Nanobody design against an anti-sigma factor antagonist

The target is an anti-sigma factor antagonist from Planctomycetota, possibly a single domain of it: MTERQHIVVTIIGELANVRFVDKRITDSANIEDLGEELFSLVTQDRMKHILLNFLGVEFMSSAALNKLITLDKKVKEVGGILRLCCLKDEIMEVFVLTRLNRVFDIRKTEAEALRAFGAES

The starting nanobody, numbered sequentially rather than by an antibody scheme, is: EVQLVESGGGLVQPGGSLRLSCTASGMIHNLNVMGWYRQAPGNQRELAATISFLGVTDYADSVKGRFTISRDKNTVYLQMNSLKPEDTAVYYCHLFVLDGTLASEHYWGQGTQVTVSS

Computed backbone of the complex, before any changes:
């Protein structure tokens, strides 16, 4: 039984639906733990379809953004699909400024993201 | 201290080619976008091309198909083909970076002259 402190994972078929525990993802020690928890979805749980739902997340540091970039690479390396949803406008602006919005598949709502995963089957 | 060093400008005939380069030195956070802006006499500085740290490119309509931006880590290149007199300008290297606190930082080179004339 995997116990994770920074994310909550709900399995929907082959999809890992992920929510974040913290509203502000800024503490450097917590970000390393968060990264390991996220990466374990691929390396240990062998999930290929991952949805990160950012509802309730109010702020992310650059270190947290770098963990997301690494996760995306790991998911692509195993032929999987990573999607993000429910990004607050302020966080989305950071993605646009760094062109990360052109790298990640970002959906406005969870429902839209789930439909996208349904269409992939 | 971040510094940008440009090279590669010069004088060419219409239809010719030039390659600009720019190296960013100092401590640079990886969440960044590098690129080239240009300013002709009497005009405002305008975007020519940008490339993100992950290779995402953007081009002004006026240069699409003729200019190609590329990068190797903190060095950015602009290959300019089929040059026209309208491309005559000072070309400035630009670096946009988010630091660890997500504060925006902008850095500019000194500029390099490109002159396209018969």

All structures and binding outcomes here are computed predictions, not measurements.

The first variant is L31->I + G100->P. In the nanobody, L31 of CDR1 rests against the target's S62 and L65, while G100 of CDR3 grazes S61 and S62. Predicted binding is essentially unchanged, and the starting design remains the parent sequence. I31 also reaches the target's N66 and T98, and P100 stays peripheral, so the extra contacts bring no evident net gain.

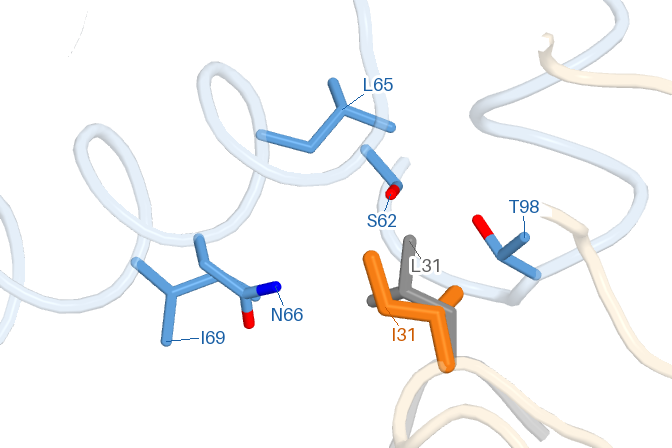
L31->I beside target S62, L65, N66, I69 and T98, with the old side chain gray, the new one orange and target residues blue. Only one of the repeated predictions is pictured each time, with dashes for its possible hydrogen bonds; the text follows the consensus of the predictions, so the two can differ.

G100->A + L102->K changes the same glycine and a CDR3 leucine that lies against target S62 and V94. Computed binding goes down. A100 still only grazes the target, and K102 finds no lasting partner, probably because a charged side chain suits the surface around V94 poorly. Nanobody T50 gains a hydrogen bond to target R99, but F53 and L54 lose hold of target L100 and V103.

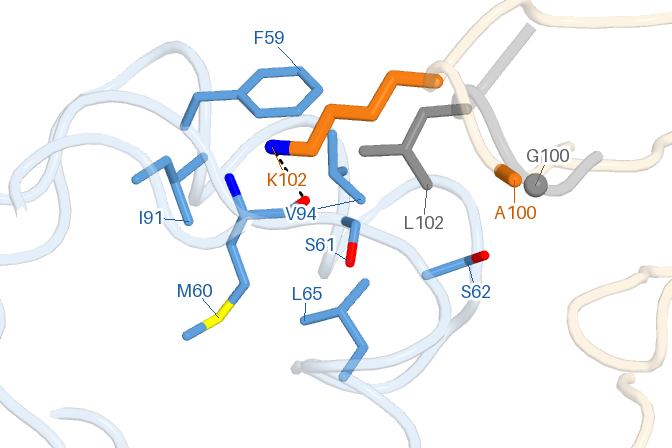
G100->A + L102->K near target S61, S62 and V94.

S52->D + F53->W alters CDR2, where S52 touches target R99 and F53 sits against target I69 and L100. Predicted binding is sharply reduced, and the nanobody cannot be placed reliably. Tryptophan may be too large here, or aspartate may be poorly accommodated despite the nearby arginine.

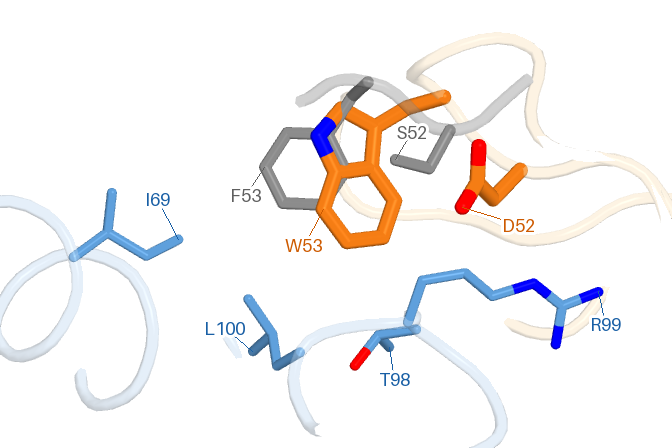
S52->D + F53->W with target I69, R99 and L100.

In D58->G + L102->Y, the original D58 forms salt bridges with target R99 and R102, and nanobody L102 contacts S62 and V94. The modelled interface deteriorates greatly. G58 has no stable contact, while Y102 lies along target F59, M60 and S61 and hydrogen-bonds to the M60 backbone. Losing the charge pairing is a likely cost, although the tyrosine may contribute.

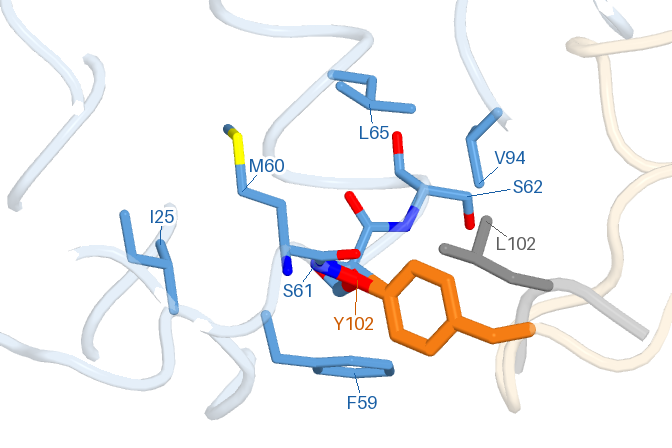
L102->Y beside target F59, M60, S61 and V94.

N30->D + L31->I changes an asparagine that hydrogen-bonds to target N66 and the leucine against S62 and L65. Predicted binding is reduced. D30 only brushes N66, I31 contacts target L65, N66 and T98, and the T50 bond to target R99 appears again. Since I31 was tolerated earlier, suspicion falls on aspartate, which lacks asparagine's side-chain hydrogen-bond donor.

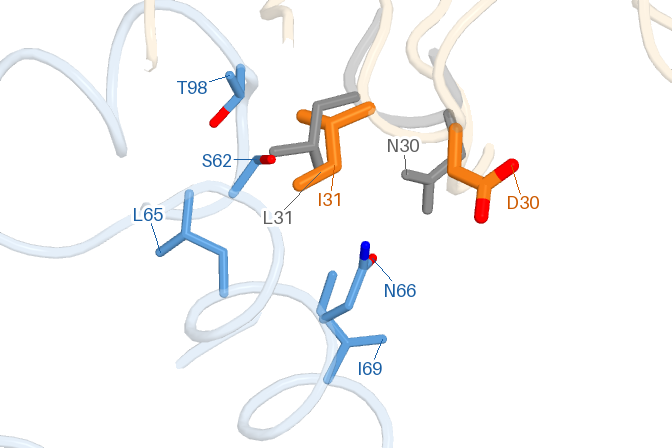
N30->D + L31->I near target S62, L65 and N66.

S52->K + L54->K replaces residues that touch target R99 and V103, respectively. Computed binding goes down steeply, with no dependable pose. Both lysines would bring positive charge near the target's R99 and R102, and one displaces a hydrophobic partner of V103, so repulsion and lost packing are both plausible.

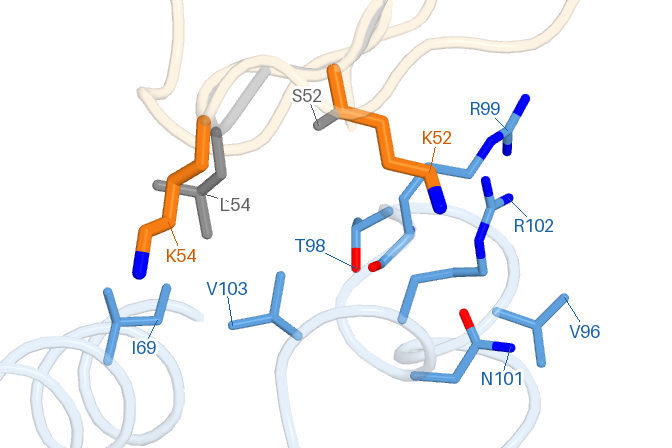
S52->K + L54->K laid onto the parent's pose, near target R99, R102 and V103.

T50->S + F53->E involves a threonine at the fringe of target R99 and the ring against target I69 and L100. Predicted binding is greatly reduced, and no trustworthy complex emerges. Glutamate against those nonpolar side chains seems a likelier cause than the modest change to serine.

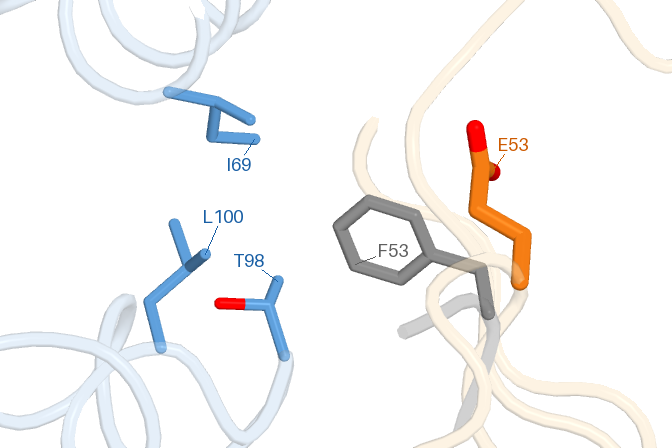
F53->E with target I69, T98 and L100.

With N30->D + F53->I, the residues changed are the partner of target N66 and, again, the partner of I69 and L100. The modelled interface deteriorates severely, leaving the pose uncertain. Isoleucine is hydrophobic but may lack the ring's reach, and D30 is already suspect.

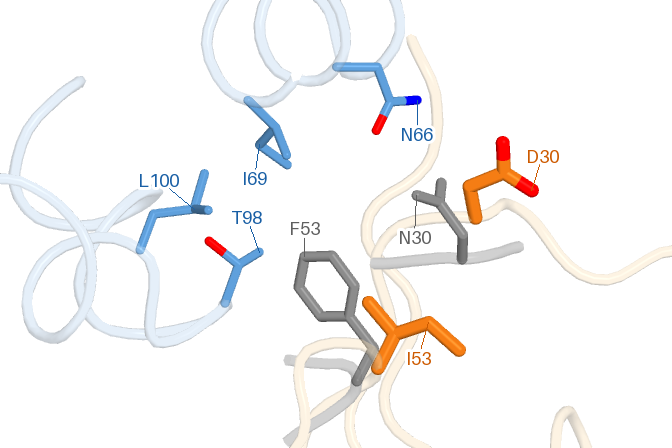
N30->D + F53->I beside target N66, I69 and L100.

F53->I + D99->Y pairs that replacement of the ring with a change to a CDR3 aspartate that skims target S62. Computed binding again goes far down. Y99 makes a backbone-to-backbone hydrogen bond with S62, and T50 bonds to target R99, but I53 holds no steady contact. The nanobody also loses its links from N30 to N66, L54 to V103 and T57 to R102. F53 may therefore help seat the surrounding loops, though it is never changed alone.

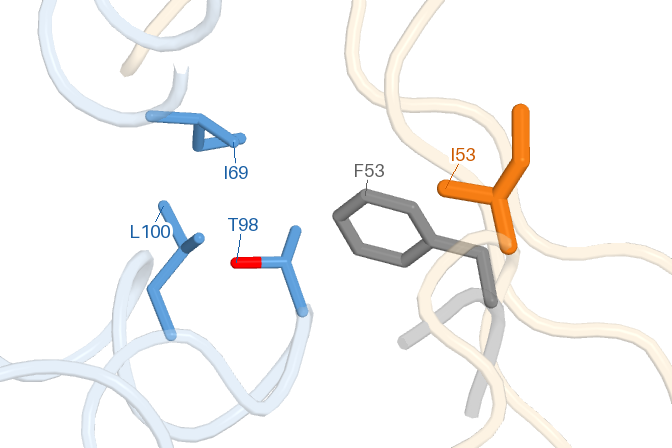
F53->I near target I69, T98 and L100.

F96->L + S104->P changes two CDR3 residues: F96 leans on target L97, and S104 has no persistent target contact. Predicted binding is improved, and this variant becomes the parent sequence. L96 keeps the L97 contact, while P104 makes no steady contact in this model. Nanobody T50 hydrogen-bonds to target R99, and the G100 backbone bonds to that of target S62. Leucine may fit better, or proline may stiffen the loop in a useful shape. The T50 bond also occurs in poorer variants, so it is not a sufficient explanation.

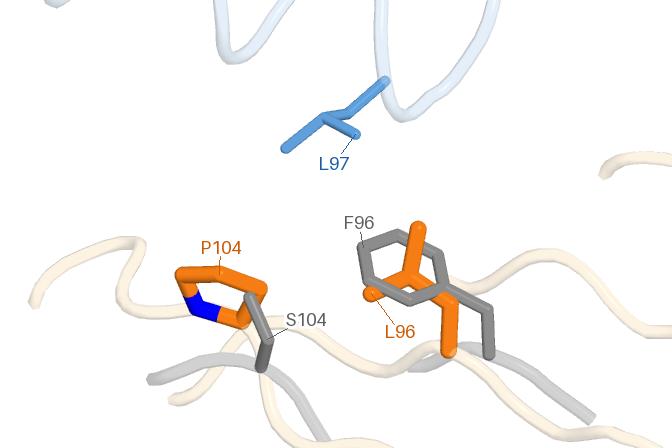
F96->L + S104->P beside target L97.

On this parent, N30->S + G100->P changes the asparagine bonded to target N66 and the glycine whose backbone bonds to target S62. Computed binding goes down. P100 preserves the backbone bond, whereas S30 hardly reaches N66. As with aspartate, losing the N66 hydrogen bond is the likely problem.

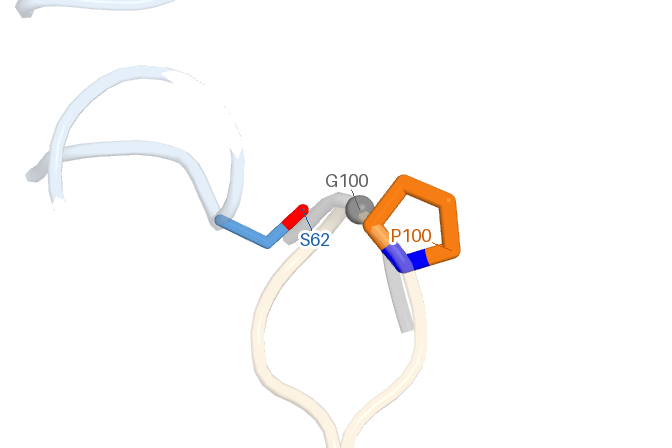
G100->P next to target S62.

In L31->I + T57->I, L31 starts against target S62 and L65, and T57 has a backbone hydrogen bond to target R102. The modelled interface improves, and both changes are carried into the parent sequence. I31 contacts target L65, N66 and T98, and nanobody L98 now also meets target V94. I57 gives up the hydrogen bond and only grazes R102. Better hydrophobic packing may outweigh that loss, but earlier variants with I31 showed no gain, so neither change can take sole credit.

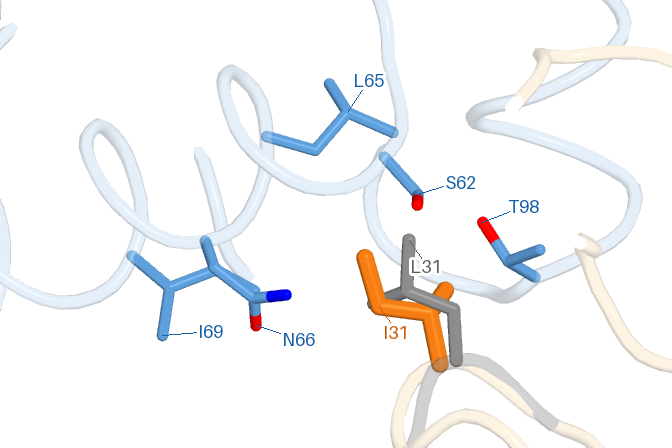
L31->I among target S62, L65, N66 and T98.

I31->D + I57->L revisits both positions, with I31 against target L65, N66 and T98 and I57 at the edge of R102. Predicted binding is drastically reduced, and no convincing pose is found. Burying a carboxylate beside L65 is probably more disruptive than exchanging similar side chains at the periphery.

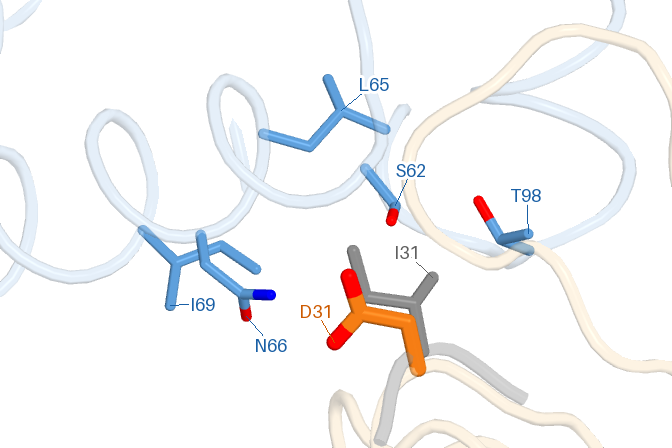
I31->D laid onto the parent's pose, near target L65, N66 and T98.

V33->I + L96->N changes a CDR1 valine against target T98 and R99 and the leucine against L97. Computed binding goes down by a wide margin. I33 keeps only R99, N96 scarcely touches L97, and the T50 bond to R99 disappears. Asparagine is probably a poor partner for leucine, and the larger I33 may crowd its neighbours.

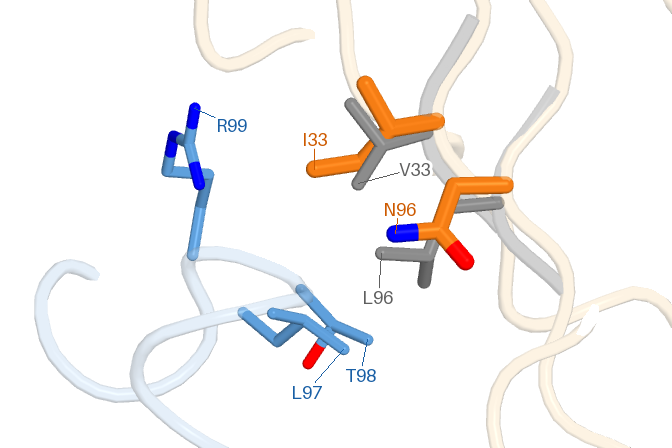
V33->I + L96->N with target L97, T98 and R99.

For V56->D + L98->Y, the parent has V56 against target R99 and R102 and L98 against target V94 and T98. The modelled interface deteriorates markedly. D56 forms salt bridges with the arginines, and Y98 contacts S62, L65 and V94 while hydrogen-bonding to the M60 backbone. However, nanobody L54 loses target V103, and nanobody L102 loses its parent contacts with M60 and V94. The bulky tyrosine may displace packing that the new polar contacts cannot replace.

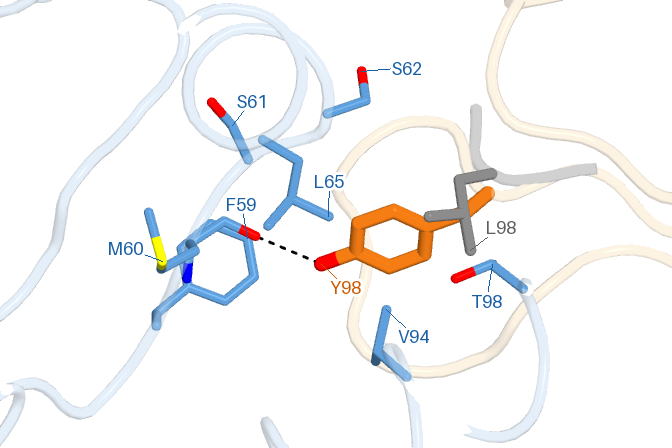
L98->Y near target M60, S62, L65, V94 and T98.

T50->Y + I57->G changes the threonine hydrogen-bonded to target R99 and the isoleucine grazing R102. Predicted binding is much reduced. Y50 lies against R99 and hydrogen-bonds to both arginines, and G57 restores the backbone bond to R102, but nanobody V33 loses R99. The added bonds do not explain the decline; tyrosine may push R99 aside, or glycine may loosen CDR2.

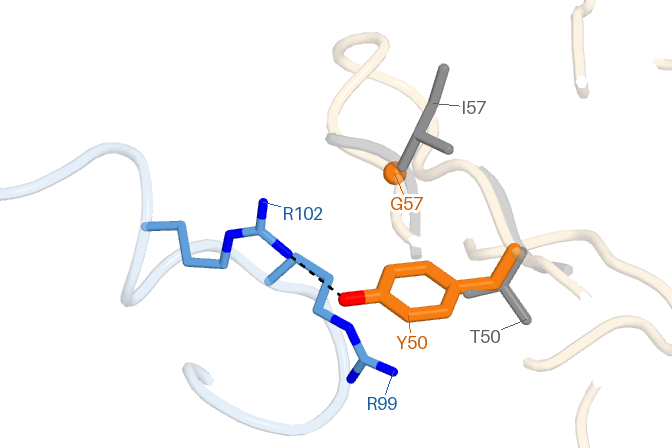
T50->Y + I57->G beside target R99 and R102.

L96->W + T101->S changes CDR3 residues that, in this parent, touch target L97 and F59, respectively. Computed binding goes down heavily. W96 still meets L97, but S101 leaves F59. Nanobody V33, L98 and P104 also lose their contacts with target R99, V94 and L97. Tryptophan may wedge the surfaces apart, while serine lacks the methyl group that could pack against F59.

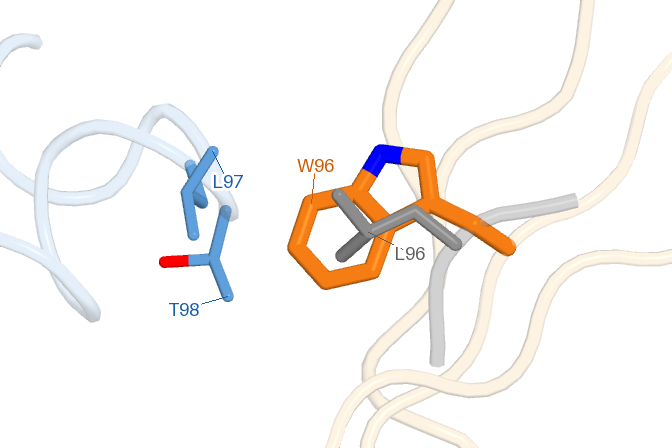
L96->W with target L97 and T98.

The best design overall carries L31->I + T57->I + F96->L + S104->P. It has a confidently modelled interface, and its predicted binding is greatly improved over the start.

Its sequence is: EVQLVESGGGLVQPGGSLRLSCTASGMIHNINVMGWYRQAPGNQRELAATISFLGVIDYADSVKGRFTISRDKNTVYLQMNSLKPEDTAVYYCHLLVLDGTLAPEHYWGQGTQVTVSS

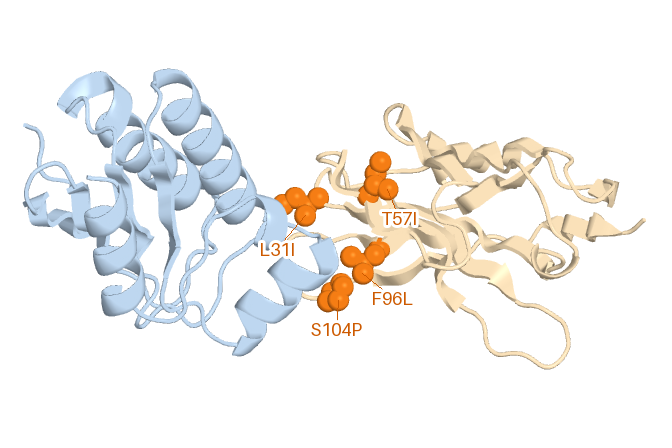
The final complex, with the target pale blue, the nanobody pale orange and side chains that differ from the start as orange spheres.

The predictions favor a binder that covers the target's helical hydrophobic surface with closely fitted side chains, although the paired changes leave individual contributions uncertain. In CDR1 this means an aliphatic residue at 31 against L65 and a compact V33 against T98 and R99. In CDR2, F53 covers target I69 and L100, with L54 on I69 and V103. In CDR3, L96 and P104 meet target L97, L98 and L102 meet V94, and T101 meets F59. The favored polar contacts are nanobody N30 with target N66, and D58 with target R99 and R102. Those arginines are flanked by the nanobody's small T50, S52 and V56, with isoleucine accommodated at 57.

The predictions argue against charges at nanobody positions 31, 52, 53, 54 and 102, against replacing N30, F53 or D58, and against bulky tyrosine or tryptophan at 50, 96, 98 and 102. New hydrogen bonds and salt bridges are not expected to help binding when they come at the expense of existing packing.